# Designing a minibinder for rhodocoxin

The target is rhodocoxin from Betaproteobacteria: MPTIHYILKDGTTREVDAKIGASVMETAIRGNVRGIDAECGGCCSCATCHVYVDDAFADLLPPPDDMESALLDAVAAERRPHSRLSCQLSVTAAFDGLRVRIPETQA

The starting binder: GPEPPKGTEAFRRWDLRRIYSPGVVRVRRKEYAVLQKLLRRLQRELRALQRAGASRGAVRAQQAKIREVQAQLRMIEAYFRGRRRYLAQ

Modelled complex:
Amino acid sequence: MPTIHYILKDGTTREVDAKIGASVMETAIRGNVRGIDAECGGCCSCATCHVYVDDAFADLLPPPDDMESALLDAVAAERRPHSRLSCQLSVTAAFDGLRVRIPETQA
Amino acid sequence: GPEPPKGTEAFRRWDLRRIYSPGVVRVRRKEYAVLQKLLRRLQRELRALQRAGASRGAVRAQQAKIREVQAQLRMIEAYFRGRRRYLAQ
């Protein structure tokens, strides 16, 4: 199983074994990753699931589609080149070791 | 406050309070407005493709994008129905 690494706001890292075909968001929720739950609200809505994908893995991902890009532009506090919505990233075997960073958000 | 133990009623109440917090509500409203604008644009583009006699494949691809956005709008609508029930308790 691929292992996904979530870098939290406080700098700690959580590692969760993912099922192929699950989203990065679903994996975080299943693994009880603090911070992603709180920011995403625990529902499967994409807009609060903004993460920064580590540079080493960014080229493995398909580019965001129009819906994801529009949502990122509207709701990301700071959109960067490797900003993604974690609900849009379907886990493949190539994701083993994938690192995603939880952005700081306004209260 | 701090996250209570999972599987408790305290966790359930804490979790619902978090899900329906004003911050999350504001984001969901923004998502909804953005997706409505995108839907209107995609529908205009579909009509333009049809007027231009575009291929069946191009029309079907545009229709699939529209259905995906509509599904997201329905999920957000369900979120607000759940919030209404939560606030009525």
């Amino acid at each position: 199983m691929p292992t996904i690494h979530y870098i939290l706001k406080d700098g700690t890292t959580r590692e969760v074994d993912a099922k192929i075909g699950a989203s990065v968001m679903e994996t975080a929720i299943r693994g009880n990753v603090r911070g992603i739950d709180a920011e995403c609200g625990g529902c499967c809505s994409c807009a609060t699931c903004h993460v920064y994908v580590d540079d080493a893995f960014a080229d493995l991902l398909p580019p965001p589609d129009d819906m994801e890009s529009a949502l990122l532009d509207a709701v990301a506090a700071e959109r960067r080149p490797h900003s993604r919505l974690s609900c849009q990233l379907s886990v493949t075997a190539a994701f083993d070791g994938l690192r995603v960073r939880i952005p700081e958000t306004q209260a | 406050g701090p996250e209570p133990p999972k599987g408790t009623e305290a966790f359930r109440r804490w979790d619902l309070r978090r899900i329906y917090s004003p911050g999350v509500v504001r984001v969901r409203r923004k998502e909804y407005a953005v997706l409505q604008k995108l839907l209107r644009r995609l529908q205009r583009e579909l009509r333009a493709l049809q007027r231009a006699g575009a291929s069946r494949g191009a029309v079907r691809a545009q229709q699939a994008k529209i259905r995906e956005v509509q599904a997201q709008l329905r999920m957000i609508e369900a979120y607000f129905r759940g919030r209404r029930r939560y606030l009525a308790q």

All structures and binding outcomes here are computer predictions, not laboratory measurements.

Variant 1. R41→Y versus the starting design: weaker predicted binding. R41, on the binder's second helix, had formed a salt bridge with target D66. Tyrosine has no positive charge to offer that aspartate, which may explain why the variant found no reliable pose.

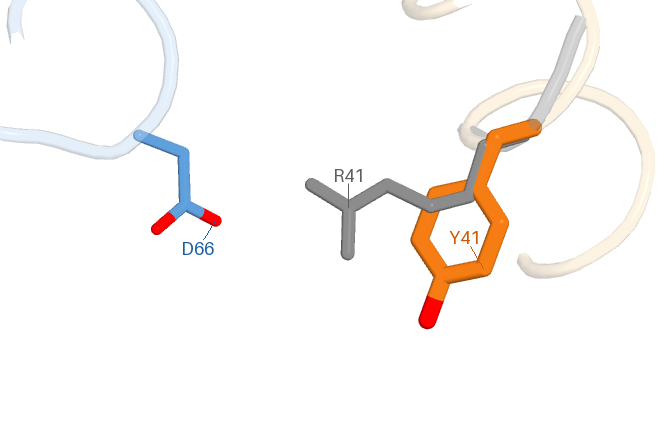
R41→Y near target D66, overlaid on the earlier pose, with the old side chain gray, the new one orange and target residues blue. Here and below, any dashes link polar atoms that lie close in one sampled model; the text follows the consensus of the predictions, so the two can differ.

Variant 2. Let's talk about R28→H, which left predicted binding about the same. This helix 2 arginine had hydrogen-bonded to target T48, whereas the shorter histidine only grazed target C40, C43 and S45. That hydrogen bond appeared dispensable.

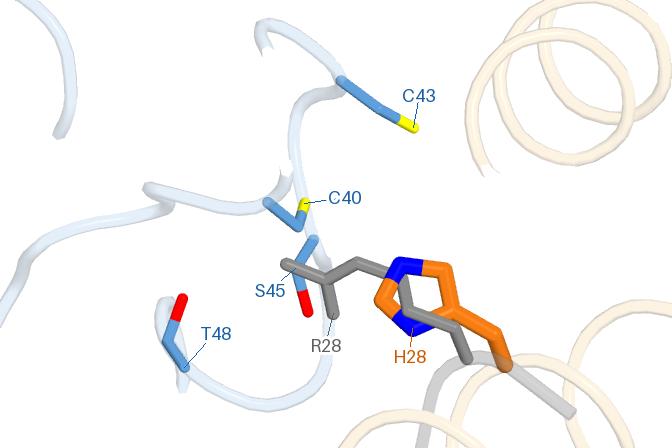
R28→H with target C40, C43, S45 and T48.

Variant 3. With E3→D + R28→S, the modelled interaction was undermined, and no dependable pose emerged. Binder E3 sat in a loop without steady target contact. Since histidine had been tolerated at 28, serine may simply have been too small, although the loop mutation could share the blame.

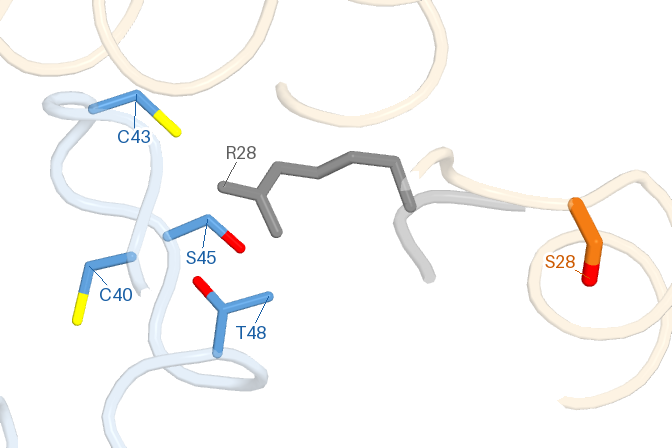
R28→S overlaid on the earlier pose, with target C40, C43, S45 and T48.

Variant 4. Next came the binder carrying V27→A + E31→Q, which far outperformed the starting design in predicted binding and became the current lead. Both positions lie on helix 2. Alanine gave up valine's packing against target T48 and V75. E31 had hydrogen-bonded to target S45 and the A47 backbone; Q31 bonded to the S45 backbone and nestled against S45, C46, A47 and L71. A neutral amide, able to donate hydrogen bonds, plausibly suited this snug site better than a charge. The pose also shifted: binder R18 gained a salt bridge to target E39, while binder V34 and L38 reached target L71 and A70, respectively. Neither mutation could be credited alone.

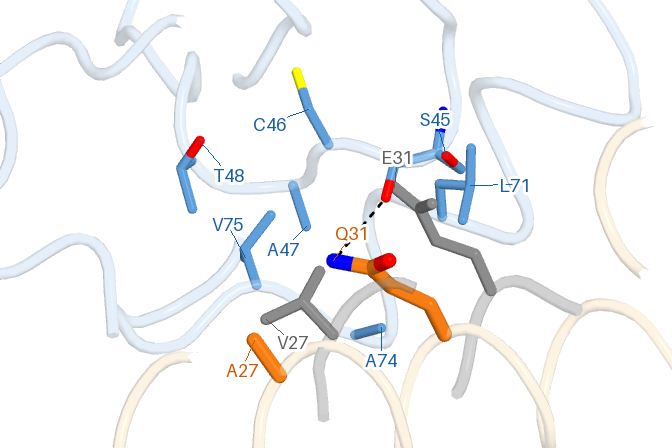
V27→A + E31→Q with target S45, C46, A47, T48, L71, A74 and V75.

Variant 5. For Q31→E + A71→Q, the prediction was weakened binding relative to the current lead. The restored glutamate traded the hydrogen bond to target S45 for one to the A47 backbone. Binder Q72 also lost its bond to S45, though binder R28 gained one to the target's E39 backbone. Position 71, on helix 3, made no steady contact either way, so the returning charge at 31 was the likelier cause.

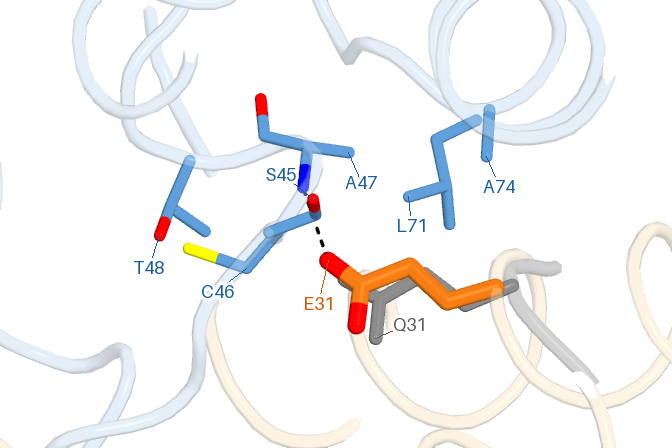
Q31→E with target S45, C46, A47, T48, L71 and A74.

Variant 6. V34→K + K65→R versus the current lead: far weaker predicted binding, with no trustworthy pose. V34, on helix 2, had rested against target A70, L71 and A74, and K65, on helix 3, had paired with target D66. Arginine kept the positive charge at 65, so suspicion fell mainly on pushing a charged lysine into a nonpolar patch, though it was not tested separately.

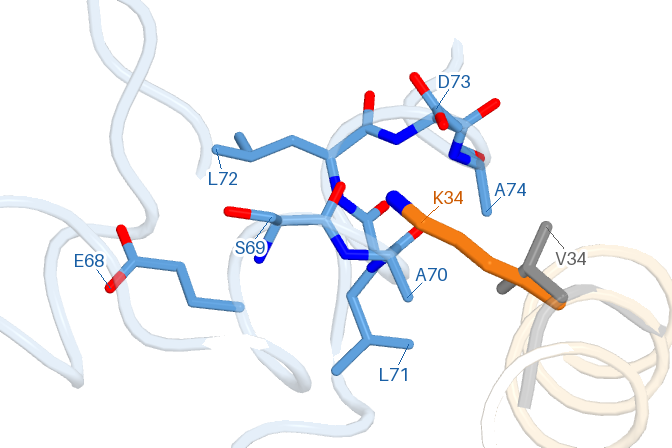
V34→K overlaid on the earlier pose, with target residues E68 through A74.

Variant 7. Consider K30→R, which made little difference to predicted binding. The helix 2 lysine had leaned on target A74. Arginine kept that contact and added a hydrogen bond to the A74 backbone, but the extra bond brought no clear benefit.

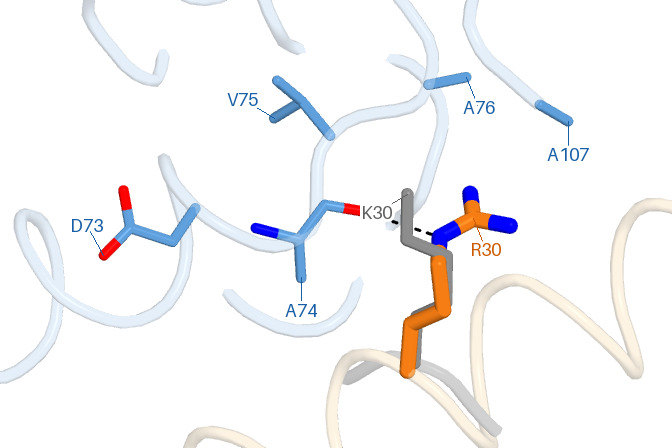
K30→R with target D73, A74, V75, A76 and A107.

Variant 8. With Q72→H, the computed interaction was essentially undisturbed. On helix 3, histidine kept glutamine's packing against target S45 and M67 but dropped the hydrogen bond to S45. Binder L35 also lost contact with M67. Filling the space at 72 may have mattered more than the bond.

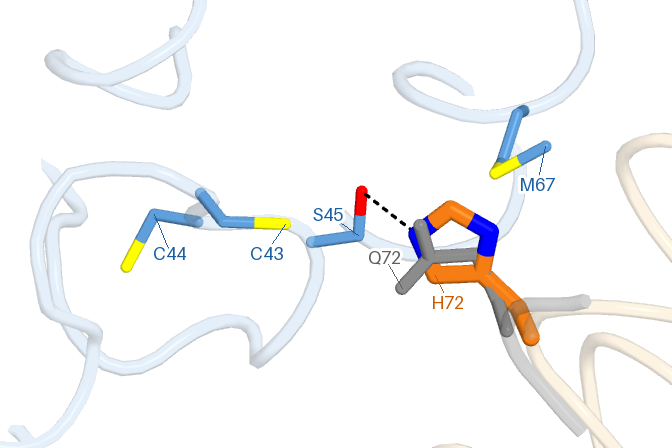
Q72→H with target C43, C44, S45 and M67.

Variant 9. The binder carrying V24→L outperformed the current lead in predicted binding and took its place. Valine, early in helix 2, had made no steady target contact, while the longer leucine reached target E39. It probably added some packing against the carbon portion of that glutamate.

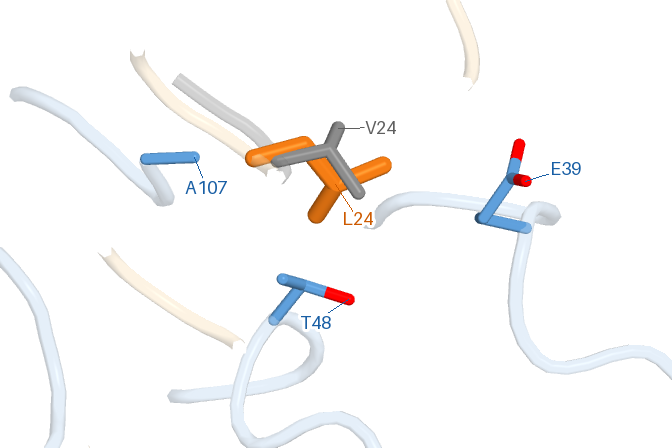
V24→L with target E39, T48 and A107.

Variant 10. For A27→V, the prediction was improved binding, making this the current lead. Alanine had not steadily touched the target, but the restored valine packed against target A47 and A76, a natural nonpolar match. Binder R18 gained a salt bridge to target D37, and target A74 now met binder Q31 instead of V34. This suggested that variant 4 owed its gain to Q31 rather than to the alanine.

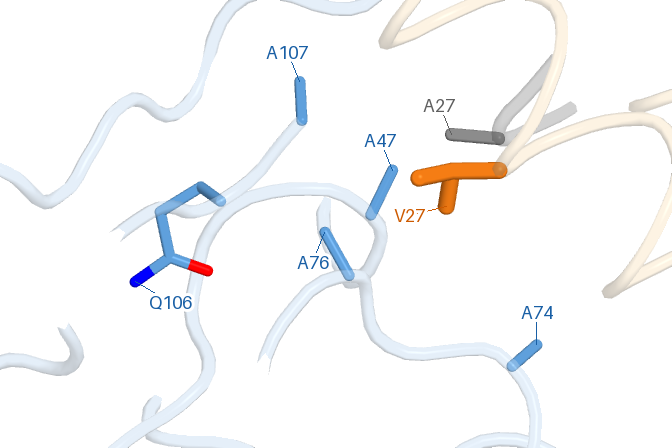
A27→V with target A47, A74, A76, Q106 and A107.

Variant 11. E68→R versus the current lead: equivalent predicted binding. The binder's helix 3 glutamate had lain against target M67, and arginine instead formed a salt bridge with target D65. The new pairing may merely have offset the lost packing, or neither may have counted for much.

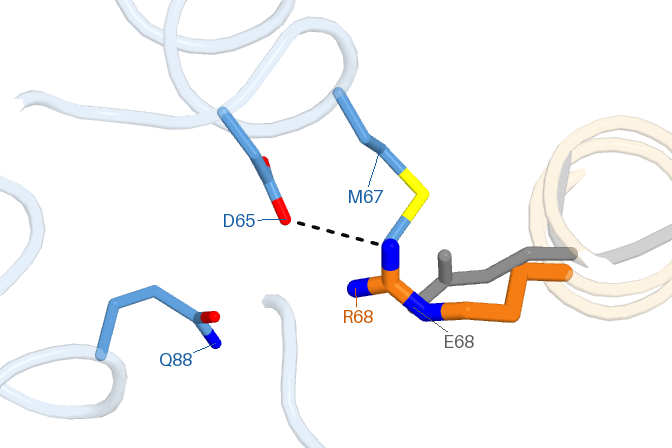
Binder E68→R with target D65, M67 and Q88.

Variant 12. Now take E68→D, which also left predicted binding about where it was. The shorter aspartate kept the negative charge but only brushed target M67, suggesting that packing from this position contributed little.

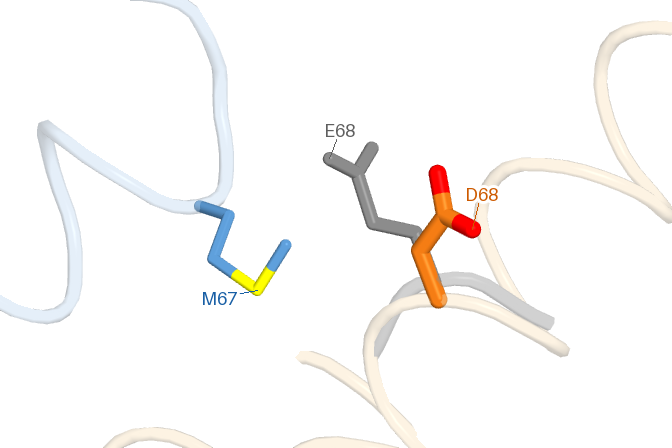
Binder E68→D with target M67.

Variant 13. With D15→P + V34→I, the predicted interaction suffered. Proline removed a negative charge close to target E39, but it can also distort a helix, here the binder's first. Isoleucine extended position 34's contacts from target A70 to D73 and A74, while binder L38 lost its hold on A70. Helix strain or crowding could each explain the decline.

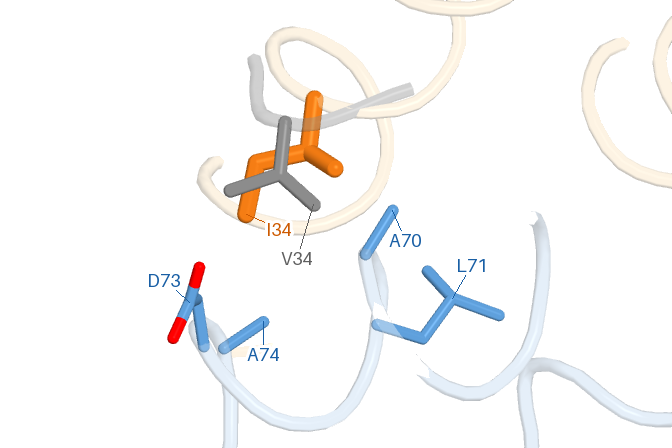
V34→I with target A70, L71, D73 and A74.

Variant 14. The binder carrying K30→R + E68→R roughly matched the current lead in predicted binding. R30 hydrogen-bonded to the backbone of target A74 and V75, R68 paired with target D65 while still packing on M67, and binder L24 reached target A107. These additions yielded no clear gain, perhaps because water competes well for such polar partners.

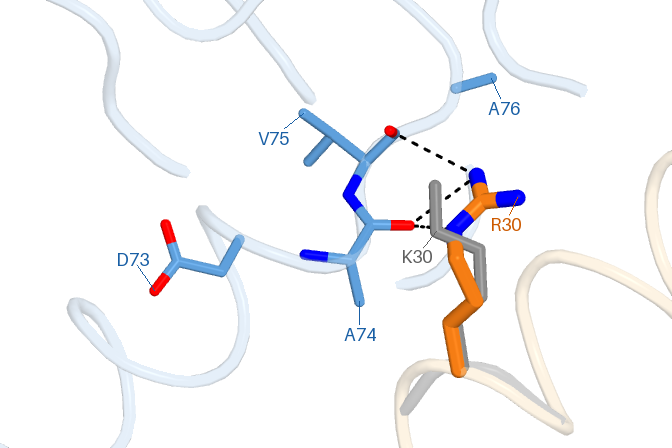
K30→R with target D73, A74, V75 and A76.

Variant 15. For V69→T, the prediction was essentially unchanged binding. Valine and the similarly shaped threonine both made only glancing contact with target M67 from helix 3, so the added hydroxyl probably had little to disrupt. Binder L35 lost its M67 contact, again without evident cost.

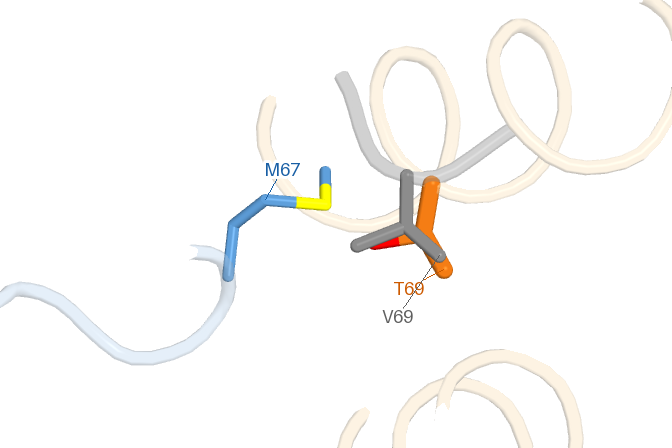
V69→T with target M67.

Variant 16. E68→K versus the current lead: equivalent predicted binding. Lysine preserved the packing against target M67 and added a salt bridge to target D65. With glutamate, aspartate, arginine and lysine all faring alike, binder position 68 seemed indifferent to the sign of its charge.

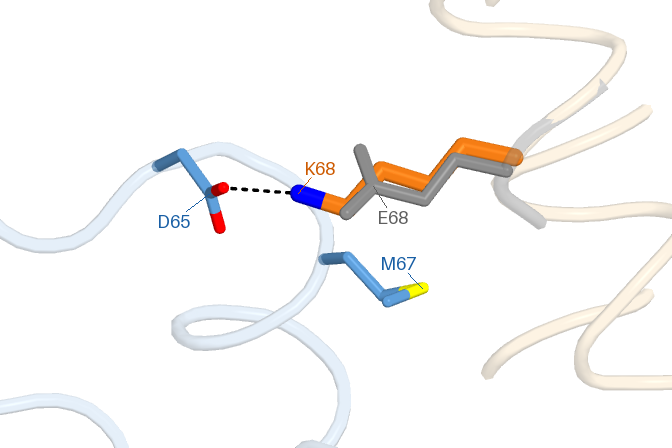
Binder E68→K with target D65 and M67.

The best design overall was variant 10, with a confidently modelled interface and far better predicted binding than the start. It carried V24→L + E31→Q, position 27 having returned to valine.

Its sequence: GPEPPKGTEAFRRWDLRRIYSPGLVRVRRKQYAVLQKLLRRLQRELRALQRAGASRGAVRAQQAKIREVQAQLRMIEAYFRGRRRYLAQ

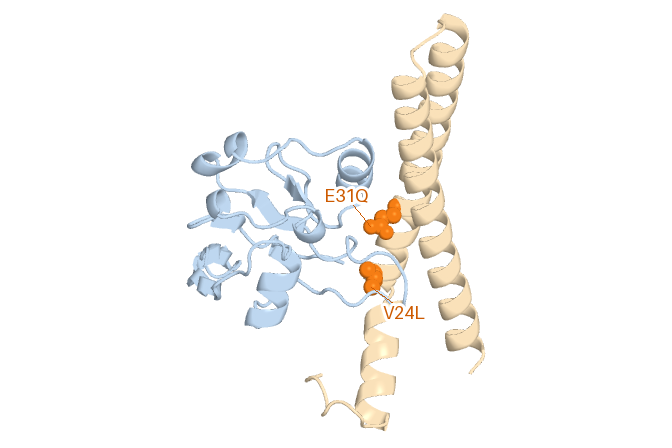
The final complex, with the target pale blue, the binder pale orange and side chains that differ from the start as orange spheres.

So what does rhodocoxin want? The predictions favor a largely uncharged face on binder helix 2, laid against target A47, M67, A70, L71, A74 and A76. That means neutral glutamine at 31 and valine rather than alanine at 27, alongside the retained V34, L35 and L38. Leucine was preferred over valine at 24, although its contact with target E39 was not a steady feature of the final model.

Around that face, the favored design paired positive side chains with target acids: binder R18 with D37, and binder R41 and K65 with D66. Of these, only position 41 was changed alone, and it favored keeping arginine. On helix 3, binder Q72 lay against target C44 and M67, and the untested M75 and I76 covered target C43.

The predictions argue against tyrosine at binder position 41 and, less firmly because they came in pairs, against glutamate at 31, lysine or isoleucine at 34, serine at 28 and proline at 15. Extra hydrogen bonds from position 30 and salt bridges from 68 offered no predicted advantage.